# Designing a minibinder against a bacterial alpha/beta fold hydrolase

The target is a bacterial protein of the alpha/beta hydrolase fold, and the binder is a 75-residue miniprotein.

Target sequence: MRQILMLHGWGFPGAVYNTSLIDKLATDFEVRAPDRRGYGGNVDNGDSCEITRLDSPALLVGWSLGGLAALQLARRQPDMVTGLVLLATTPCFVNHLDWTFGMDNEVFDAFHKLVVDDPVTAMQQFVRLNAGRRPDGQSTVVLSDLSSKVTPYALQHGMSELAETDLRDVVTEIDQPVLLLHAADDRVVPATASSWLQENLPNARRFEFQTGGHAFFLQQADEVAEHIRAMA

Starting binder: SEELKKEIKKLRKKLRKLMEELEEVEEAMAEEEEPDEELDEQDSDIHQQIIITAYELLSVAQAYRAAEIAEAAQQ

Here is the predicted structure of the unmutated complex.
């Protein structure tokens, strides 16, 4: 049976995928959604990410920070990655002088400080940022609940990872088929970032949802599952 | 110390107003049949201002606590 490995984003464990999305894929695939260290059931210190090595070929689905991890894994183990589905993913999360498709540095720095000193407030604001133009109350409840299942250390480590990771020069090396899925109303990662990825990845297709925000797959699990199934 | 305390009060008031404004904008967005670009821009701007204001408040509150500790140590 073909394998799908689903990599979660910053602030939420693999259980973020425990909607109808995993159920729809599990009929035809062996689906795994592991927790990074310090998330969900993986409550160890979180200093290393066990999901950075594959033992067998898999299709990778990566959300946000998990999309960055998926790109890095595809580069590190190209023969083990059969393709990528990147959800709301950017090659470079924060702005630079030559990158204006990311989060404003002043906003990112303020949020990073809040994560360090008041993670409860930081996560409340982040859950709000994940909502799209027309918030789905159920999705917000799910995200709010899951946001309590991550350690402060893991949150801080993830913020450093987002601040320091820049894969713009690396993506030209990713030869696997890539499907980019993004919501137009994403307030965390501008949709223009995945348009840039489409233009710079050798073998990419892109589909844009009109709504759903950063966690658009929660409201649109059926359609996302069909996109993922077509990639496998 | 009194200056820092006044700044904390000012920033808390600003944050409260931003949260109220956000609620109003998002209620208006939920009632619209079609996306409204001006409301989308307002919503995004208010979210950013909330984050920045929360950071400023935290910074000033830390400075105030440090000043209070220093004053207590002199007694």

The target's site has a helical part, where nonpolar Val107, Ala110, Phe111, Leu114 and Leu129 lie among Glu106, Lys113, Asp117, Gln125 and Arg128, and a loop part that includes Arg133, Arg134 and Arg187. The binder meets it with two helices and the loop between them. All structures and outcomes here are computed predictions, and none has been measured. Each step makes one swap in the best design so far and is judged against that design.

## 1. P35D

Pro35, in the binder's loop, rests against the target's Arg133. Predicted affinity for the P35D variant goes down. The complex cannot be modelled with confidence, so there are no reliable contacts to explain the drop. The starting design stays.

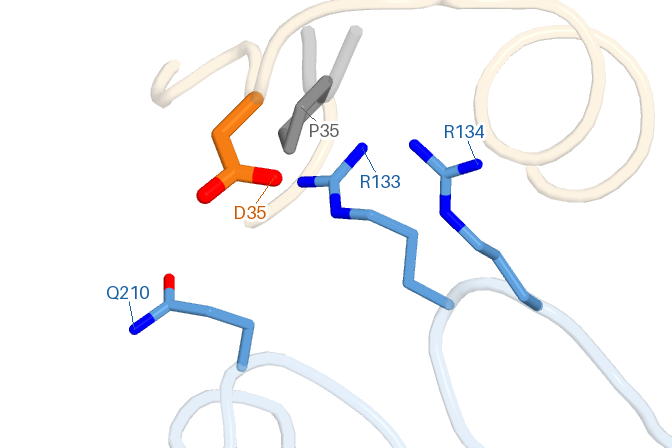
P35D near the target's Arg133, Arg134 and Gln210, with the old side chain gray, the new one orange and target residues blue. In every panel, a dashed line is a polar contact in that particular model; the text goes by what most predictions agree on, which may be fewer bonds.

## 2. M19E

Met19, on the binder's first helix, only grazes the target's Arg128. The M19E form is predicted to grip the target much more tightly. Glu19 makes a salt bridge with Arg128, while the binder's Glu26 gives up its own bridge to that arginine and Leu22 settles against it. The gain probably comes from holding Arg128 in two ways, with an acid at its charged tip and a nonpolar group alongside. M19E is carried forward.

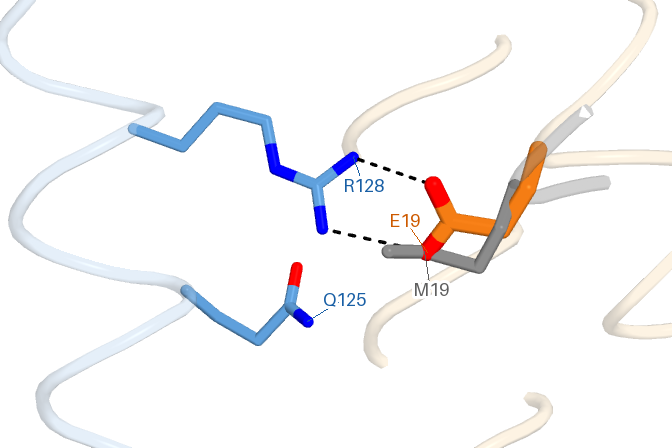
M19E beside the target's Gln125 and Arg128.

## 3. E19A

The binder's Glu19, salt-bridged to the target's Arg128, now becomes alanine. In the model, E19A sharply diminishes affinity. Ala19 makes no lasting contact, and a new backbone hydrogen bond between the binder's Glu33 and the target's Arg134 does not compensate. With both methionine and alanine faring much worse than glutamate, the charge pair looks like what matters. Glu19 stays.

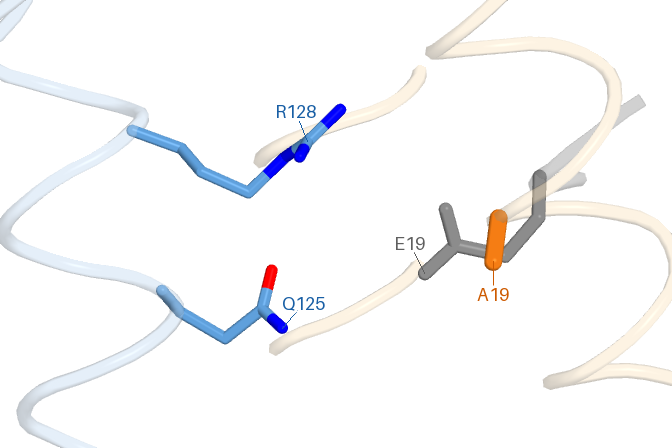
E19A beside the target's Gln125 and Arg128.

## 4. I51L

Ile51, on the binder's second helix, nestles against the target's Ala110, Phe111 and Leu129. With I51L, the binder is predicted to fall far short of the best design so far. No dependable binding arrangement emerges. Leucine is about as large and as greasy as isoleucine but branches one carbon further out, so this patch may be selective for shape. Ile51 is kept.

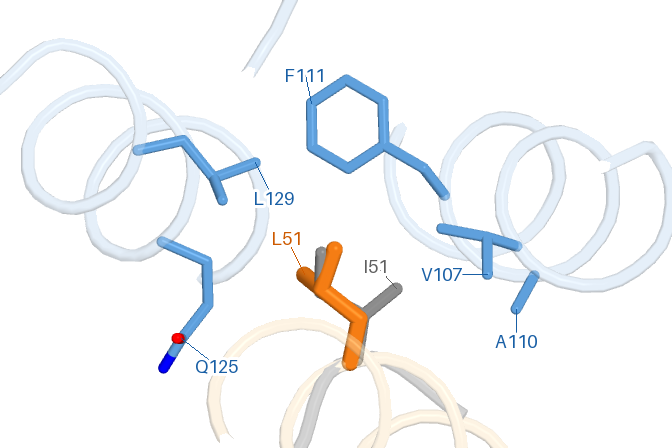
I51L among the target's Val107, Ala110, Phe111, Gln125 and Leu129.

## 5. H47M

The binder's His47, on the second helix, lies against the target's Arg128 and Leu129. H47M gives a weaker predicted binder than the best design so far. Met47 touches the same residues, so the contacts do not explain the loss. The swap is dropped.

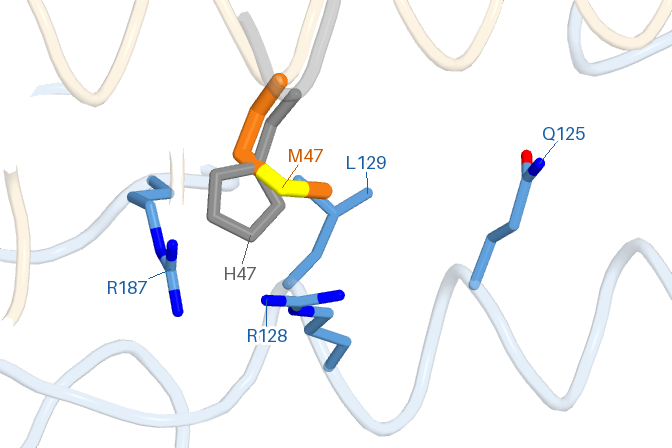
H47M near the target's Gln125, Arg128, Leu129 and Arg187.

## 6. L22I

Leu22, on the binder's first helix, leans on the target's Arg128. Computationally, L22I is a large regression, and the binder's placement becomes uncertain. Isoleucine branches right next to the backbone, which may spoil the fit against the arginine or suit the helix less well. Leu22 stays.

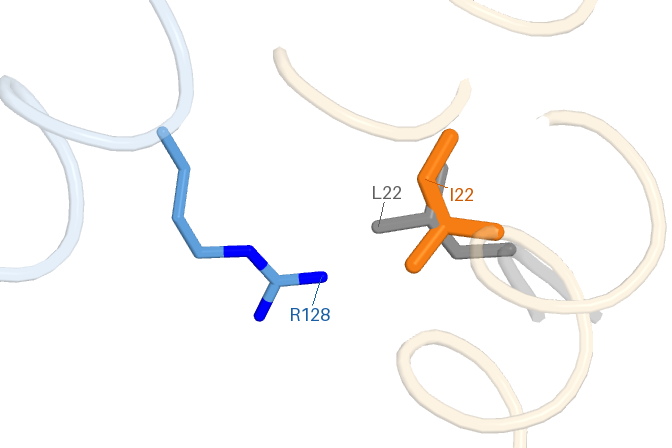
L22I beside the target's Arg128.

## 7. D40Q

Asp40, early in the binder's second helix, forms a salt bridge with the target's Arg133. Predicted affinity for the D40Q variant falls steeply. There is no trustworthy model of the complex to inspect, but glutamine is longer and uncharged, and losing an acid among these arginines is a plausible cause. Asp40 is retained.

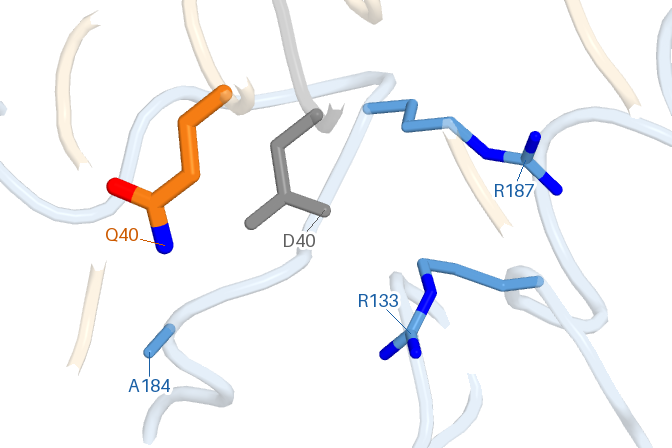
D40Q near the target's Arg133, Ala184 and Arg187.

## 8. H47F

The binder's His47, still against the target's Arg128 and Leu129, is changed to phenylalanine. The H47F form is expected to hold the target less tightly. Phe47 keeps those contacts and reaches the target's Arg187 too, but the binder's Leu22 comes away from Arg128. The larger ring may disturb the packing around that arginine. The swap is not kept.

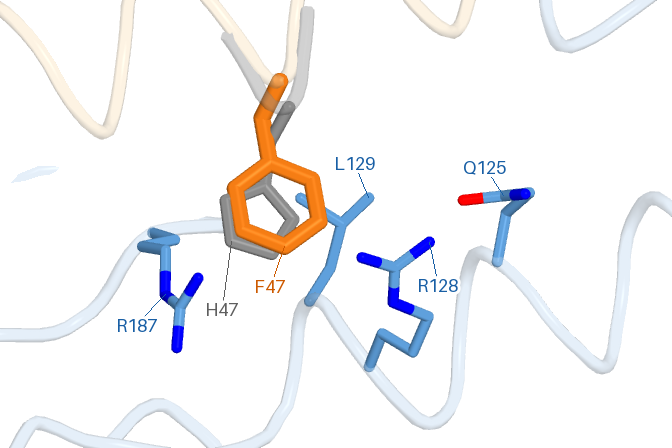
H47F near the target's Gln125, Arg128, Leu129 and Arg187.

## 9. S44F

Ser44, on the binder's second helix, has no persistent contact with the target. S44F enhances modelled affinity. Phe44 lies against the target's Leu129 and Arg187, and the likely benefit is that a broad ring covers surface a serine cannot reach.

The rest of the interface adjusts. The binder's Asp40 gains a backbone hydrogen bond with Arg187, Ile51 reaches Gln125, and Gln62 hydrogen-bonds to Asp117. Meanwhile Leu22 loses the target's Arg128, His47 loses Leu129, and Ile52 loses Val107. S44F joins M19E.

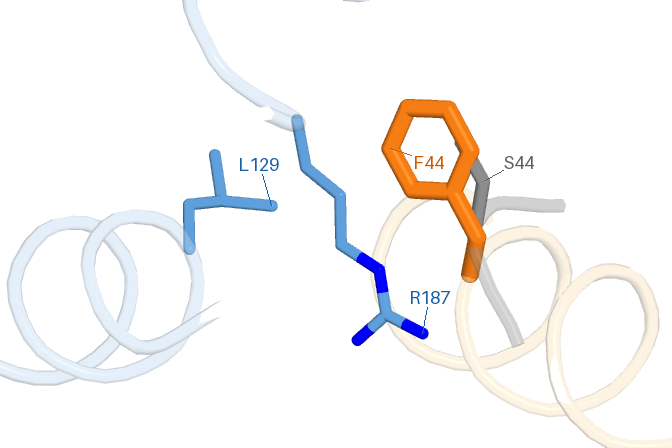
S44F beside the target's Leu129 and Arg187.

## 10. H47M

With Phe44 in place, the binder's His47 touches only the target's Arg128. Here the binder carrying H47M is predicted to outperform the best design so far. Met47 spans Arg128 and Leu129, the binder's Leu22 returns to Arg128, and its Asp43 presses against the target's Arg187.

The same swap lost in step 5, and the only difference in sequence is Phe44, one helical turn away. Flexible methionine perhaps fits beside that ring and recovers the Leu129 contact, whereas next to Ser44 histidine already made it. H47M is carried forward.

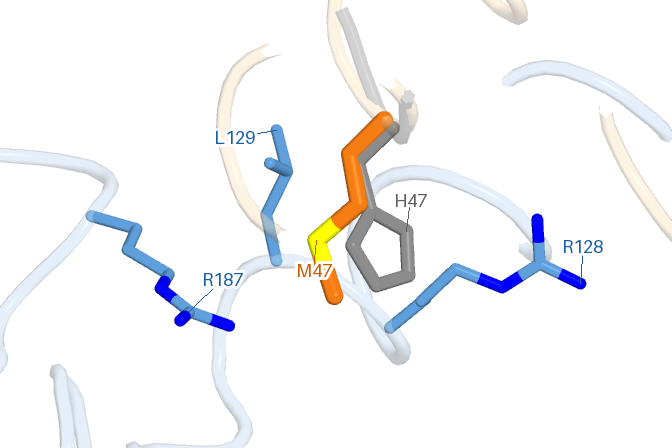
H47M near the target's Arg128, Leu129 and Arg187.

## 11. I50V

Ile50, on the binder's second helix, just brushes the target's Gln125 and Arg128. I50V yields a far weaker predicted binder. Val50 skims only Gln125, and the target's Arg128 trades the binder's Glu19 for Glu26. The binder's Asp40 also loses its hydrogen bond with Arg187, and Phe44 leaves Leu129. Despite its light contact, Ile50 may help position its neighbors, and it stays.

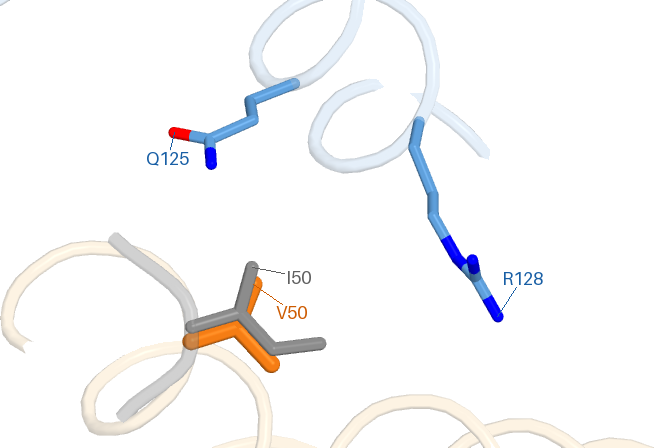
I50V beside the target's Gln125 and Arg128.

## 12. P35D

The binder's Pro35 still rests on the target's Arg133, now in the M19E/S44F/H47M background. P35D makes essentially no computed difference from the best design so far. Asp35 stays against Arg133 and forms salt bridges with it and Arg134. Such exposed charge pairs may only repay the loss of proline's rigidity. The result is milder than in step 1, but Pro35 is kept.

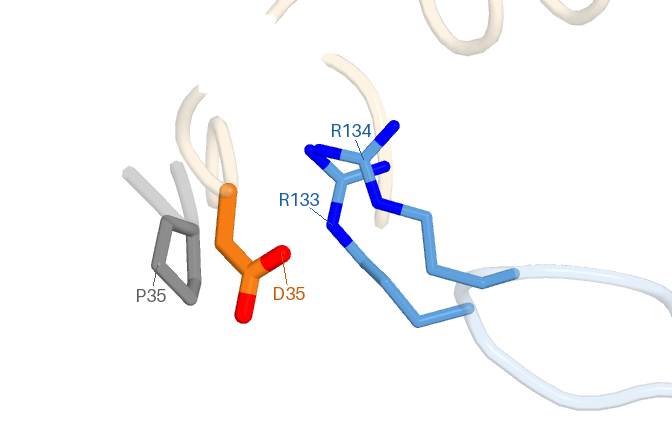
P35D beside the target's Arg133 and Arg134.

## 13. M29K

Met29, late in the binder's first helix, lies along the target's Arg133. Predicted affinity for the M29K variant drops a long way. Lys29 and the binder's Glu32 make backbone hydrogen bonds with Arg133, and Glu26 bridges to Arg128 and Arg187. However, Phe44 loses both Leu129 and Arg187, and Asp40 loses its hydrogen bond with Arg187. A positive charge among the target's arginines probably unsettles the binder. Met29 stays.

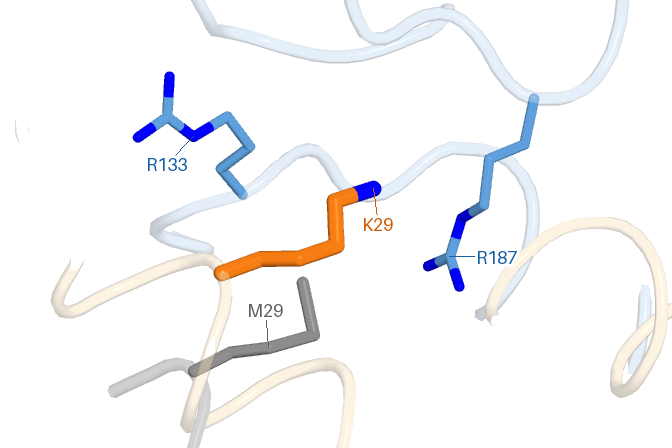
M29K near the target's Arg133 and Arg187.

## 14. A67V

Ala67, far along the binder's second helix, makes no regular contact with the target. The A67V form is predicted to grip about as tightly as the best design so far. Val67 is also out of contact, which presumably explains the indifference. The swap is not adopted.

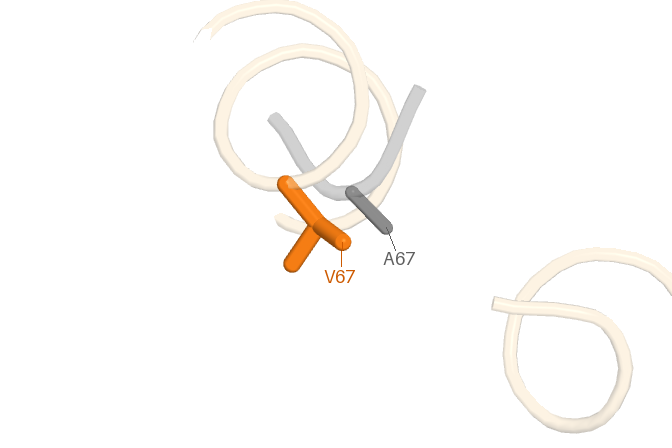
A67V, with no target residue close enough to be drawn.

## 15. Q62M

Gln62, on the binder's second helix, hydrogen-bonds to the target's Asp117. Q62M leaves modelled affinity about intact. Met62 simply rests against Asp117, suggesting that the hydrogen bond at this edge of the site is worth little more than plain contact. Gln62 remains.

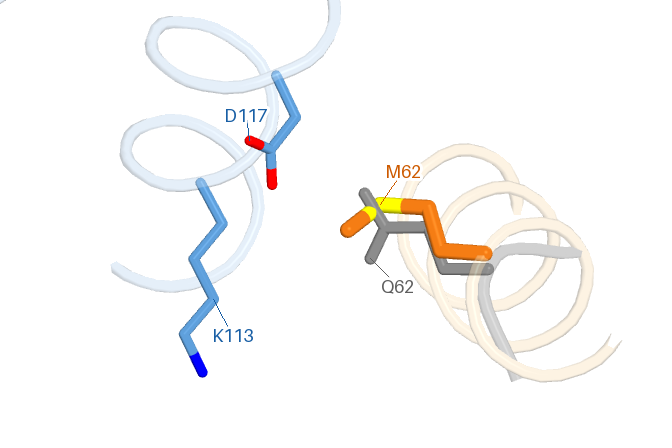
Q62M near the target's Lys113 and Asp117.

## 16. I50K

The binder's Ile50, lightly touching the target's Gln125 and Arg128, is changed to lysine. With I50K, the binder is expected to underperform the best design so far by a wide margin, and its position on the target is unresolved. Repulsion from Arg128 may contribute, but neutral valine also did badly, so losing isoleucine's nonpolar bulk could be enough. Ile50 stays.

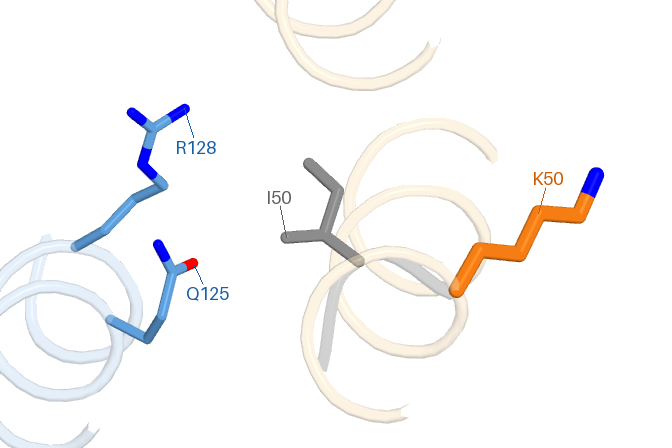
I50K beside the target's Gln125 and Arg128.

## 17. P35Q

The binder's Pro35, against the target's Arg133, becomes glutamine. P35Q makes a much weaker predicted binder. Gln35 still touches Arg133, and the binder's Glu26 and Met47 pick up Arg187. But Asp40 loses its hydrogen bond with Arg187, Phe44 loses Leu129, and Ile51 loses Gln125. Glutamine may loosen the loop without the compensating salt bridges that aspartate made in this background. Pro35 is kept.

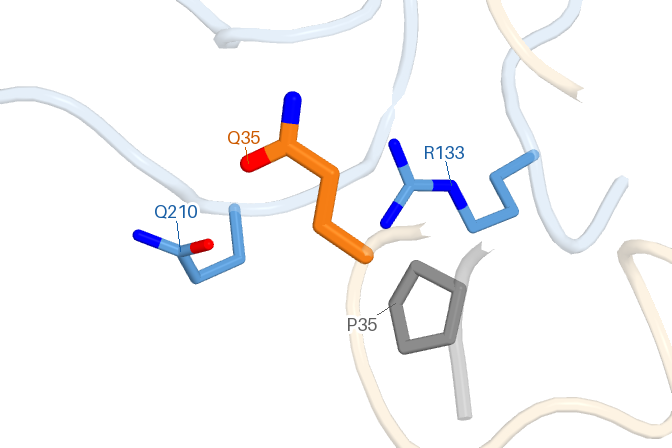
P35Q near the target's Arg133 and Gln210.

## The resulting design

The best design overall is M19E/S44F/H47M. It is predicted to bind far better than the starting binder, and its interface is modelled with confidence.

Final binder: SEELKKEIKKLRKKLRKLEEELEEVEEAMAEEEEPDEELDEQDFDIMQQIIITAYELLSVAQAYRAAEIAEAAQQ

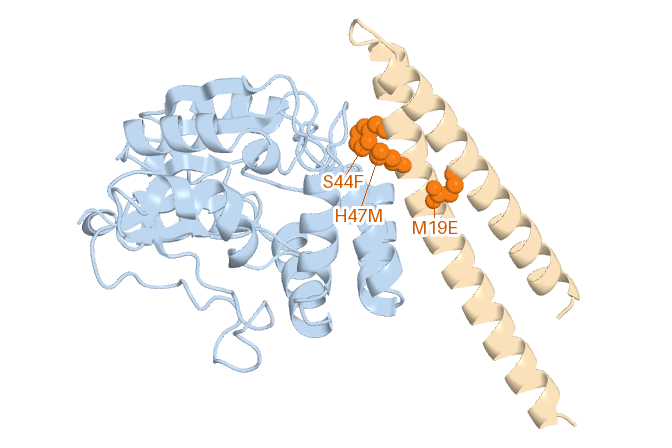
The whole final complex, with the target pale blue, the binder pale orange and the side chains that differ from the start as orange spheres.

## What this target wants from a binder

The predictions favor meeting the target's arginines with both acids and nonpolar surface. Its Arg128 is best served by the binder's Glu19, with Leu22 and Met47 alongside. Its Leu129 and Arg187 favor an aromatic ring at binder position 44, with Asp40 and Asp43 also engaging Arg187. Methionine at 47 helps in the presence of Phe44 and hurts beside Ser44. Against the target's Arg133, the models favor keeping Met29 and Pro35, although aspartate at 35 is tolerated in the final background.

On the target's nonpolar patch, the preference at binder position 51 is isoleucine, and the neighboring Ile50 matters more than its slight contact suggests. The binder's Gln48, Ile52, Ala54, Tyr55 and Leu58 cover the target's helical stretch from Glu106 to Asp117, but they were never varied, so their preferences are unknown. Positions 62 and 67 accept the one swap tried at each.

The predictions argue against removing the acids at binder positions 19 and 40, placing lysine near the target's arginines, or putting glutamine at 35. They also warn against treating similar nonpolar side chains as interchangeable, since L22I, I50V and I51L each cost a great deal of predicted affinity.